# Substitutions in a nanobody against an Anguilla fatty-acid binding protein

The target is a cytosolic fatty-acid binding protein domain-containing protein from Anguilla.

Target sequence: MAFNGTWEEYEEVNYEEFLRAISLPEDAIQIAKDEKTITDIQQNGDDFVTTIKNPRETISNSFTIGKEADININEGKKMKCSVRMEGGKLICQSEMFTHVREIQGDDMVETVTVGSASFSRKSKKI

Starting nanobody, numbered sequentially rather than by an antibody scheme: QVQLVESGGGLVQAEGSLRLSCLVSGDMTNFLSIGWYRQAPGKQREFVARINFFEYPEYADSVRGRFTISKDNSKKTLYLQMGSLQPEDTAVYYCRLRSGGTYWGQGTQVTVSS

This is the structural model for those sequences.
């Protein structure tokens, strides 16, 4: 399955600006902007288990394409999201939050949007 | 439309404590921020405290260390625990939620006497 594997972040675009737009404290931004994220994805058909790890937290989610899921945004926040697959894009979406994952060649490319602010991340399988 | 209803205001002596509540008619998780603002007579409304999208609290410098913001998602209620109150904290306190729009409650009066 295309998303299966352990993915190591190597590029982020607009992340510092994104964190400011969603009002993280400046000292938290200065720590977070340089952190590297590891994402483990287990895909079995339409069923996904994801584990996102960085130095501050580990976030795990289970969801199924075509069904709503309670998505852990961070350790303190859950949000009900719809989950769908469109044109190879895995989309978890609520009114204020959208997380899109797509395989582009050897990379997993992610775009995270909160309100009008967004950032992107590129990861390679390790 | 989201509706916000504050309660818990009143008259309190200086150095006293008070807890404000804000009942929210909508989902407590699908917002950009939720928090408290206040307006003293003859002054502009000012920021007091809020919880941002990632659930981090933020405080105005004038209340940091004295006030604690929190929420209970299951009760759809935002709280402001106010300690070490001073006469300068006298104001109408408003609950505010930002999402696709901005929503305000009607306010609750806090009066701190010397």
């Amino acid at each position: 399955m295309a998303f299966n594997g352990t993915w190591e972040e190597y590029e982020e675009v607009n992340y510092e600006e994104f964190l400011r737009a969603i009002s993280l404290p400046e000292d938290a931004i200065q720590i977070a902007k340089d952190e590297k994220t590891i994402t483990d994805i287990q895909q079995n058909g339409d069923d996904f288990v994801t584990t996102i790890k960085n130095p501050r937290e580990t976030i795990s989610n289970s969801f199924t394409i075509g069904k709503e899921a309670d998505i852990n945004i961070n350790e303190g926040k859950k949000m009900k999201c719809s989950v769908r697959m469109e044109g190879g894009k895995l989309i978890c979406q609520s009114e204020m939050f959208t997380h899109v994952r797509e395989i582009q060649g050897d990379d997993m490319v992610e775009t995270v949007t909160v309100g009008s602010a967004s950032f992107s991340r590129k990861s390679k399988k390790i | 439309q989201v509706q916000l209803v504050e309660s818990g205001g009143g008259l309190v002596q200086a150095e006293g404590s008070l807890r404000l509540s804000c009942l929210v008619s909508g989902d407590m998780t699908n917002f950009l921020s939720i928090g408290w603002y206040r307006q003293a007579p003859g002054k502009q409304r000012e920021f007091v405290a809020r919880i941002n999208f990632f659930e981090y609290p933020e405080y105005a410098d004038s209340v940091r260390g004295r006030f604690t913001i929190s929420k209970d998602n299951s009760k759809k209620t935002l709280y402001l625990q106010m300690g070490s109150l001073q006469p300068e904290d006298t104001a109408v306190y408003y609950c505010r939620l930002r999402s696709g729009g901005t929503y305000w409650g009607q306010g609750t009066q806090v009066t701190v006497s010397s």

Every structure and binding outcome here comes from computation rather than experiment.

## Round 1: serine 99 to proline

Q: What happens when the binder's CDR3 serine 99 becomes proline?

A: The variant is a poorer predicted binder than the template, meaning the best design so far, here the starting nanobody. Ser99 only grazes the target's Met96, yet with proline no reliable pose emerges. Proline may restrict the loop's backbone unfavorably.

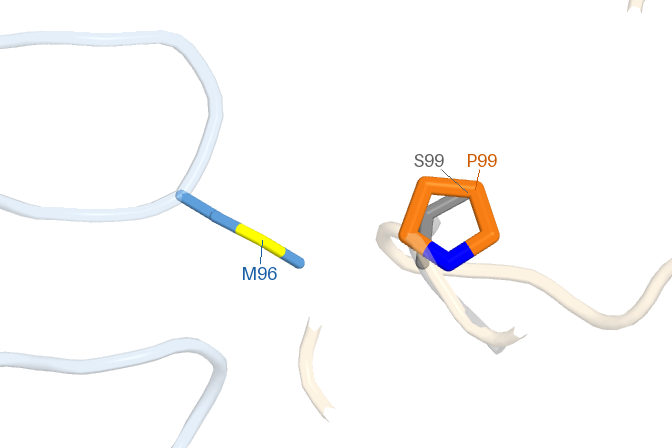
Serine 99 to proline near target Met96, with the old side chain gray, the new one orange and target residues blue. Dashes in these pictures mark polar contacts in a single prediction; only those that persist from model to model count as bonds in the text.

## Round 2: threonine 29 to methionine

Q: How does changing threonine 29 to methionine in CDR1 turn out?

A: It scores far below the template. Thr29 hydrogen-bonds to the target's Lys77 through its backbone, which methionine could also do in principle. The variant cannot be placed with confidence, so the contacts leave this drop unexplained.

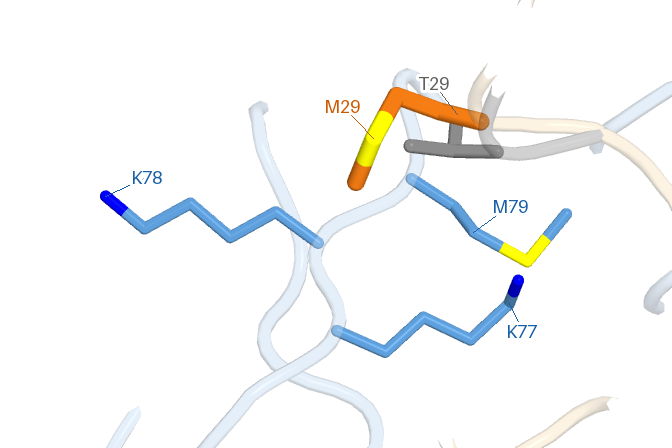
Threonine 29 to methionine, with target Lys77, Lys78 and Met79.

## Round 3: asparagine 30 to aspartate, phenylalanine 54 to methionine

Q: What about asparagine 30 to aspartate in CDR1, with phenylalanine 54 to methionine in CDR2?

A: The pair comes out behind in the prediction, with an uncertain pose. In the template, Asn30 lies against target Met79 and Met96 and hydrogen-bonds to the Met96 backbone. Phe54 rests on the target's hydrophobic Phe18, Ile22, Leu24 and Ile73. Either the new charge or the more flexible side chain could be responsible.

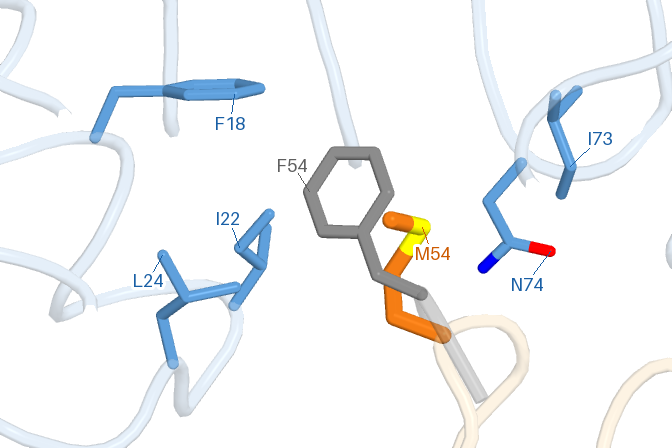
Phenylalanine 54 to methionine, with target Phe18, Ile22, Leu24 and Ile73.

## Round 4: asparagine 30 to glycine, glutamate 55 to aspartate

Q: What follows from asparagine 30 to glycine plus glutamate 55 to aspartate in CDR2?

A: The modelled interaction gets weaker, and no dependable pose is found. Glycine removes the side chain that meets target Met79 and Met96. Aspartate keeps the charge of Glu55 but may be too short for its salt bridge with target Lys77.

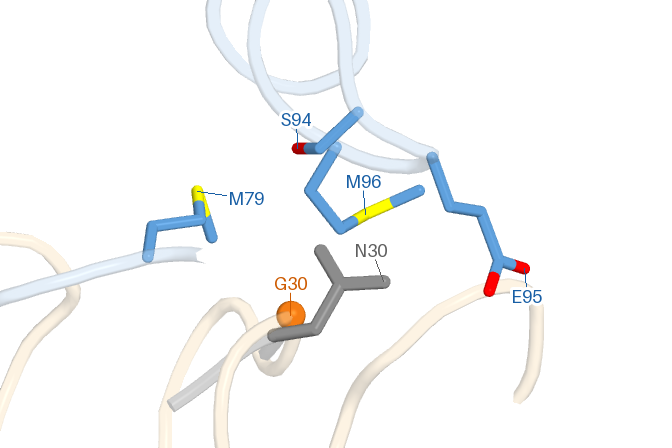
Asparagine 30 to glycine, laid onto the template's pose, with target Met79 and Met96.

## Round 5: asparagine 30 to leucine

Q: How does the single substitution of asparagine 30 to leucine fare?

A: It scores below the template, without a settled pose. Leucine is similar in size and might seem suited to the target's methionines, but its side chain cannot hydrogen-bond. The polar link to the Met96 backbone probably matters.

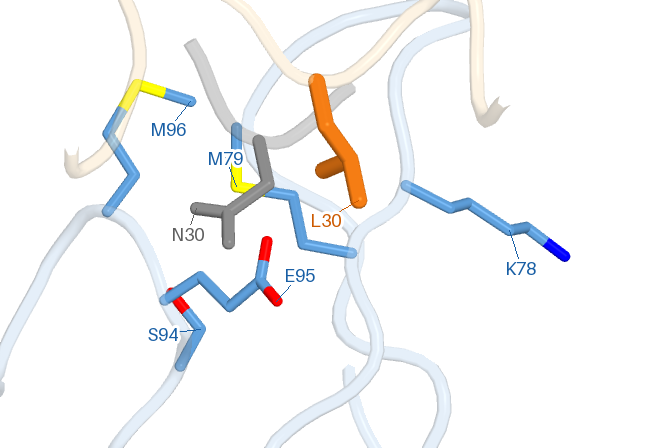
Asparagine 30 to leucine, with target Met79, Ser94, Glu95 and Met96.

## Round 6: threonine 29 to isoleucine, phenylalanine 31 to leucine

Q: What comes of threonine 29 to isoleucine and phenylalanine 31 to leucine, both in CDR1?

A: This is a poorer predicted binder, and its placement is uncertain. Isoleucine keeps threonine's branching but drops its hydroxyl. Phe31 only brushes target Lys77 and Met96, so any role it has may lie in shaping the loop.

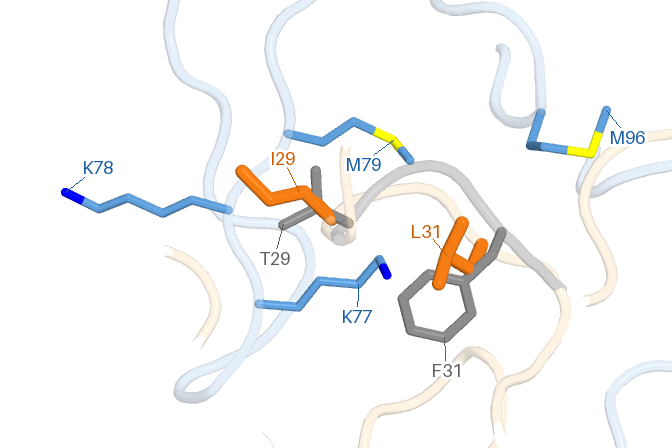
Threonine 29 to isoleucine and phenylalanine 31 to leucine, laid onto the template's pose, with target Lys77 and Met96.

## Round 7: phenylalanine 53 to isoleucine

Q: What is the effect of phenylalanine 53 to isoleucine in CDR2?

A: The modelled interaction gets much weaker, with no trustworthy pose. Phe53 nestles against target Lys77, Met79, Phe97 and Val114, and its backbone hydrogen-bonds to Lys77. Isoleucine is also hydrophobic, but it is shorter and branches next to the backbone, which may fit this hollow badly.

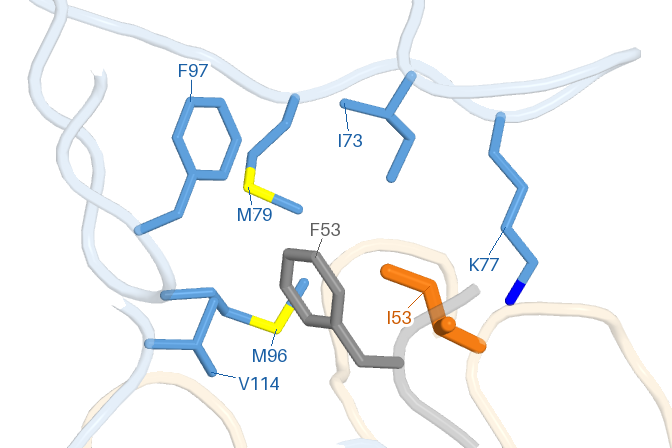
Phenylalanine 53 to isoleucine, with target Lys77, Met79, Phe97 and Val114.

## Round 8: asparagine 30 to serine, serine 99 to proline

Q: Where does asparagine 30 to serine, combined with serine 99 to proline, land?

A: It lands far behind in the prediction and cannot be positioned reliably. Both binder sites border target Met96. Proline alone already costs something, and the short serine may add to that by failing to reach the Met96 backbone.

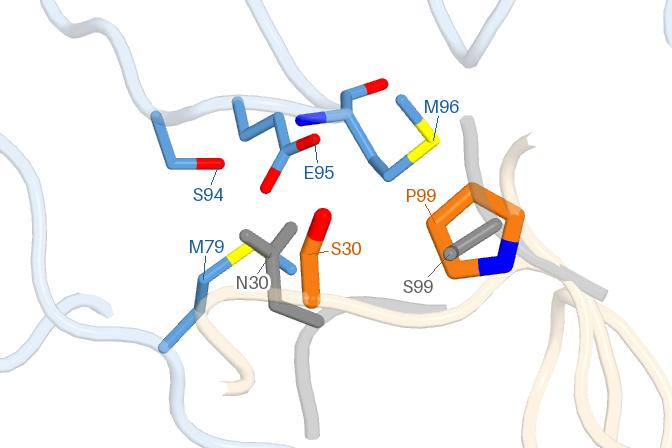
Asparagine 30 to serine and serine 99 to proline, laid onto the template's pose, with target Met79 and Met96.

## Round 9: phenylalanine 54 to tyrosine, tyrosine 56 to arginine

Q: How do phenylalanine 54 to tyrosine and tyrosine 56 to arginine do together in CDR2?

A: They make a much poorer predicted binder with no clear pose. Both original rings lean on target Leu24. Adding a hydroxyl and a positive charge may clash with that hydrophobic surface, though their effects cannot be separated.

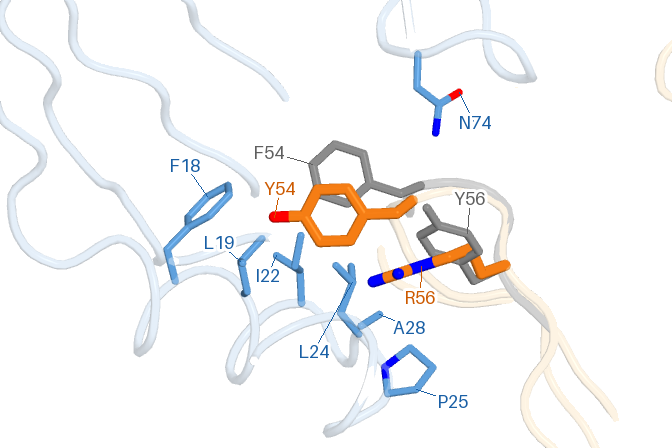
Phenylalanine 54 to tyrosine and tyrosine 56 to arginine, laid onto the template's pose, with target Phe18, Ile22 and Leu24.

## Round 10: phenylalanine 53 to methionine, glutamate 55 to glycine

Q: What results from phenylalanine 53 to methionine with glutamate 55 to glycine?

A: The variant scores far below the template, and its pose is unresolved. Both original residues engage target Lys77. Methionine keeps position 53 hydrophobic, while glycine cannot form the salt bridge and may loosen CDR2. This round cannot apportion the loss.

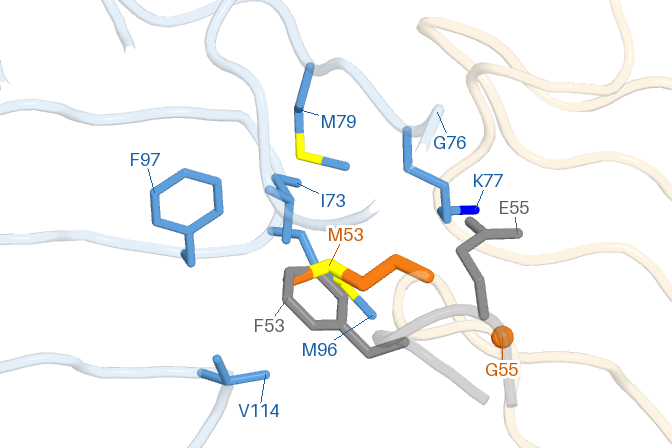
Phenylalanine 53 to methionine and glutamate 55 to glycine, with target Lys77, Met79, Phe97 and Val114.

## Round 11: phenylalanine 53 to tyrosine, phenylalanine 54 to glycine

Q: And phenylalanine 53 to tyrosine alongside phenylalanine 54 to glycine?

A: The modelled interaction weakens sharply, leaving no convincing pose. Tyrosine brings a hydroxyl toward the largely nonpolar surface around target Met79, and glycine leaves nothing to cover target Ile22 and Leu24. Either could undermine the hydrophobic center of the interface.

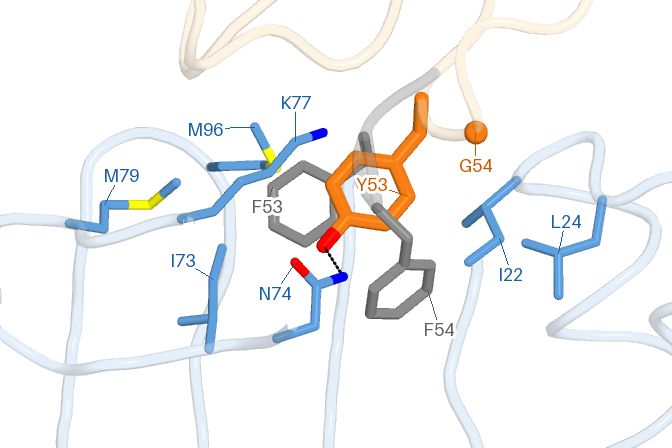
Phenylalanine 53 to tyrosine and phenylalanine 54 to glycine, with target Ile22, Leu24, Ile73 and Met79.

## Round 12: asparagine 52 to tyrosine

Q: What does asparagine 52 to tyrosine in CDR2 do?

A: It comes out far behind in the prediction, with no firm placement. Asn52 hydrogen-bonds to the backbone of target Ser23. A bulky ring probably cannot reproduce that close polar contact and may crowd the target's loop.

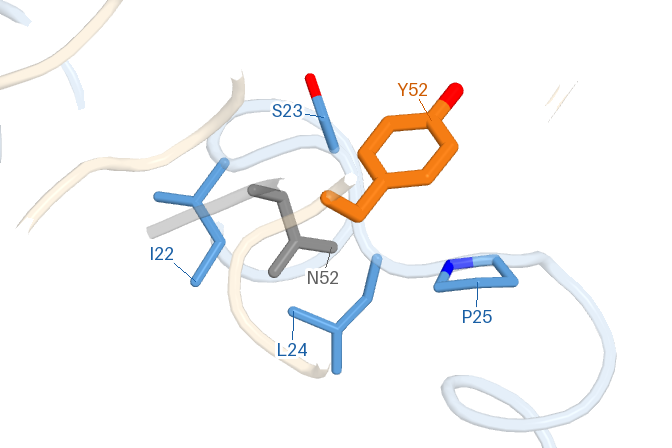
Asparagine 52 to tyrosine, with target Ile22, Ser23, Leu24 and Pro25.

## Round 13: phenylalanine 54 to leucine

Q: How does phenylalanine 54 to leucine compare?

A: It is a better predicted binder and becomes the template. Leu54 gives up target Phe18 and Ile73 but keeps Ile22, Leu24 and the backbone hydrogen bond to Asn74. Binder Tyr56 now meets target Pro25, and binder Ser99 settles against Met96. A more compact hydrophobic residue may let the surrounding loops sit closer.

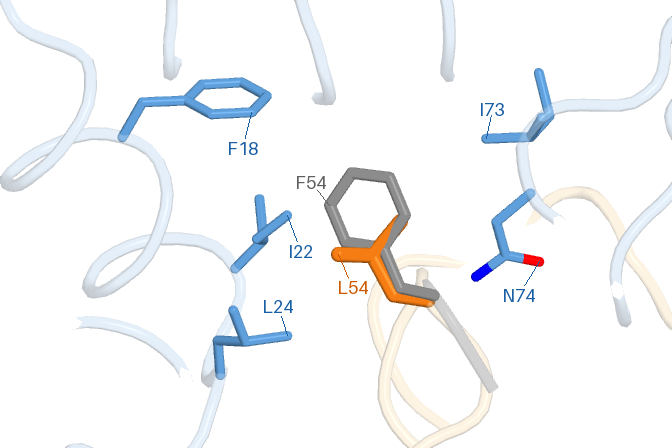
Phenylalanine 54 to leucine, with target Phe18, Ile22, Leu24, Ile73 and Asn74.

## Round 14: proline 57 to isoleucine, glutamate 58 to aspartate

Q: What happens with proline 57 to isoleucine and glutamate 58 to aspartate in CDR2?

A: The modelled interaction gets stronger, and both substitutions join the template. Pro57 has no lasting contact and Glu58 only skims target Ser23, whereas Ile57 grazes target Pro25 and Asp58 rests against it.

The pose also shifts. Binder Arg50 gains target Ser23, and Phe53 gains Ile22 and Met96. Binder Thr29 loses its bond to Lys77, and Asn30 loses Met79 and a bond to Ser94. The benefit may come from this overall reseating.

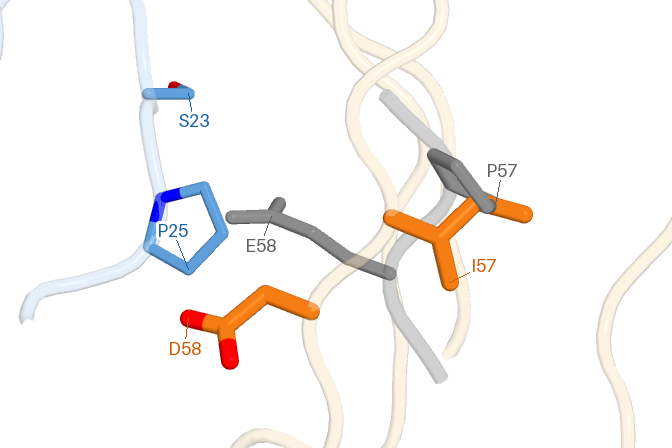
Proline 57 to isoleucine and glutamate 58 to aspartate, with target Ser23 and Pro25.

## Round 15: asparagine 30 to glutamate, leucine 32 to isoleucine

Q: What about asparagine 30 to glutamate with leucine 32 to isoleucine in CDR1?

A: The pair scores above the template and is carried forward. Both old residues lie against target Met96. Glu30 keeps that contact and adds Glu95, despite their like charges, while Ile32 adds Ile22 and Val114. Binder Thr29 also gains a hydrogen bond to Glu95. Broader packing plausibly helps, but neither substitution is tested alone.

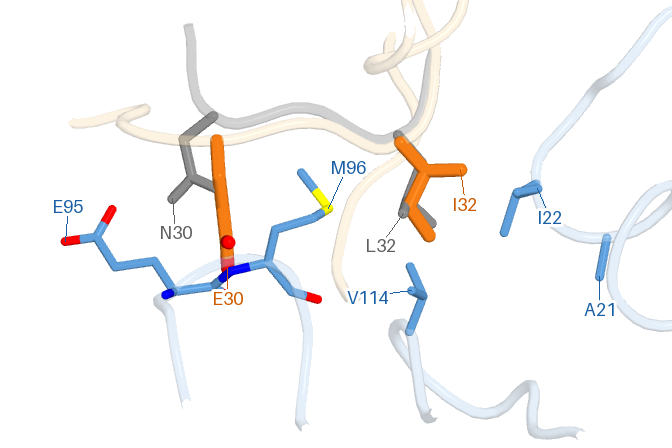
Asparagine 30 to glutamate and leucine 32 to isoleucine, with target Ile22, Glu95, Met96 and Val114.

## Round 16: methionine 28 to valine

Q: How does methionine 28 to valine in CDR1 turn out?

A: It comes out about level in the prediction, so the template keeps Met28. Neither side chain makes sustained contact with the target, which probably explains the indifference.

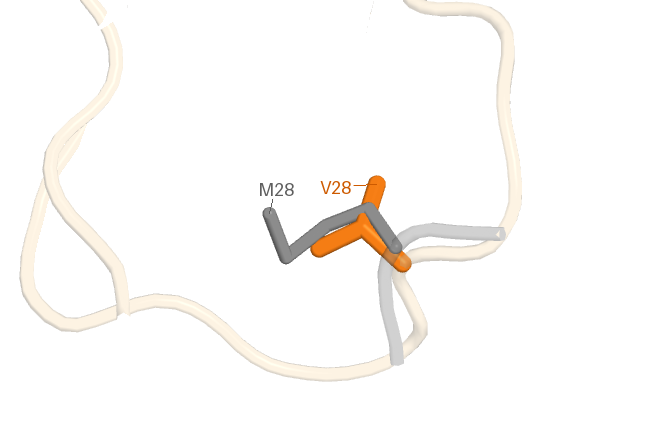
Methionine 28 to valine, with no target residue near enough to draw.

## Round 17: phenylalanine 53 to methionine, glycine 100 to phenylalanine

Q: What comes of phenylalanine 53 to methionine with glycine 100 to phenylalanine in CDR3?

A: This variant comes out ahead in the prediction and is the new template. Met53 keeps target Ile22 and trades Ile73, Met79 and Met96 for Val114. Gly100 has no steady contact, but Phe100 lies against target Glu95 and Met96. Binder Glu30 gains a hydrogen bond to Ser94, and Leu54 regains Ile22.

The new ring may take over the covering of Met96, though the credit cannot be divided. Methionine 53 is at least tolerated here, so the loss in round 10 may reflect glycine 55 or the earlier template.

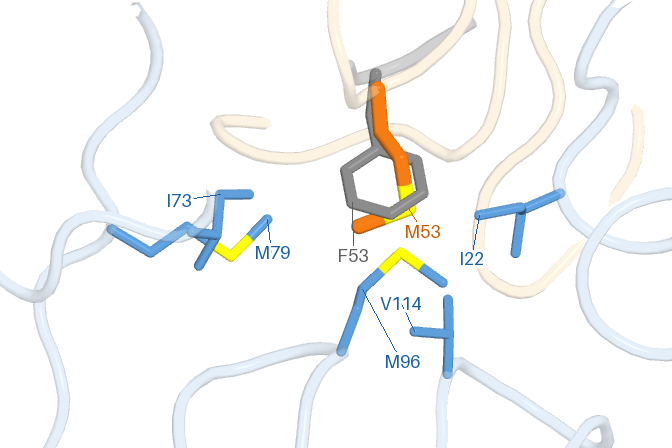
Phenylalanine 53 to methionine, with target Ile22, Ile73, Met79, Met96 and Val114.

## Round 18: leucine 54 to phenylalanine, glutamate 55 to glutamine

Q: How do leucine 54 to phenylalanine and glutamate 55 to glutamine fare?

A: They score below the template. Like Leu54, Phe54 meets target Ile22 and Ile73 and bonds to Asn74 through its backbone. Neutral Gln55 loses the salt bridge, only brushing target Asn74 and Lys77, and binder Met53 loses Ile22. The missing charge is a plausible cause, but round 13 suggests the ring could contribute too.

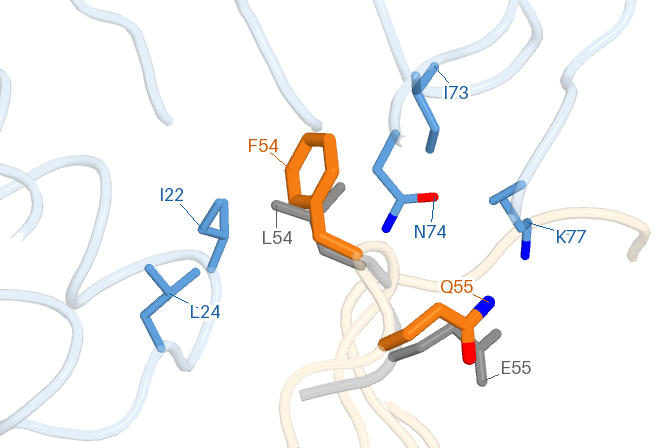
Leucine 54 to phenylalanine and glutamate 55 to glutamine, with target Ile22, Ile73, Asn74 and Lys77.

## Round 19: serine 33 to proline, aspartate 58 to threonine

Q: What follows from serine 33 to proline in CDR1 and aspartate 58 to threonine?

A: The result is a much poorer predicted binder with no reliable pose, so the template stands. Ser33 only skims target Ser23, but proline could distort the backbone beside binder Ile32. Threonine may instead disturb the contact Asp58 makes with target Pro25.

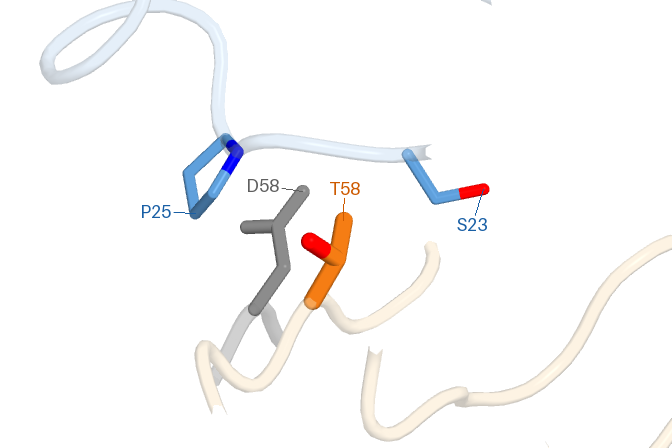
Aspartate 58 to threonine, with target Ser23 and Pro25.

## The final design

The best design is the template from round 17, which scores far above the starting nanobody and has a confidently predicted interface. It carries Glu30, Ile32, Met53, Leu54, Ile57, Asp58 and Phe100.

Final sequence: QVQLVESGGGLVQAEGSLRLSCLVSGDMTEFISIGWYRQAPGKQREFVARINMLEYIDYADSVRGRFTISKDNSKKTLYLQMGSLQPEDTAVYYCRLRSFGTYWGQGTQVTVSS

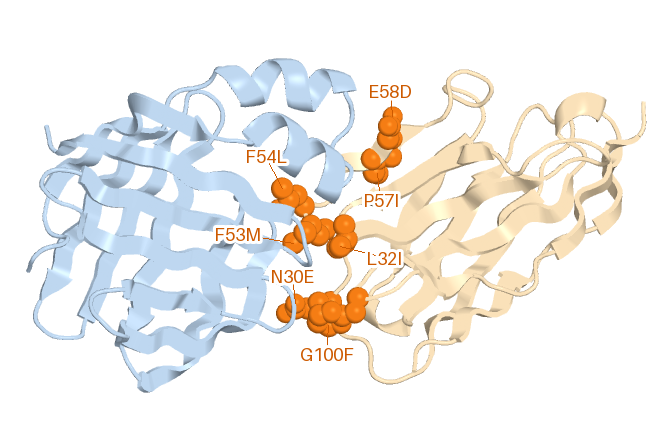
The whole final complex, with the target pale blue, the binder pale orange and the side chains that differ from the start as orange spheres.

## What this target wants from a binder

The predictions favor hydrophobic side chains over the target's Ile22, Ile73, Met96 and Val114, supplied by binder Ile32, Met53, Leu54 and Phe100. Shape matters: leucine beats phenylalanine at 54, and isoleucine does badly at 53.

Around that center, they favor polar anchors. Binder Glu55 pairs with target Lys77, and every variant replacing it falls behind, though always alongside another substitution. Binder Thr29 hydrogen-bonds to Glu95, and Glu30 to Ser94 and the Met96 backbone. Along the target's stretch from Ala21 to Pro25, binder Asn52 and Arg98 supply hydrogen bonds, while Arg50, Tyr56 and Asp58 add packing.

Among single substitutions, the predictions also argue against methionine at 29, leucine at 30, tyrosine at 52 and proline at 99. On the weaker evidence of pairs, they discourage proline at 33, glycine or serine at 30, and glycine or added polarity at 53 and 54.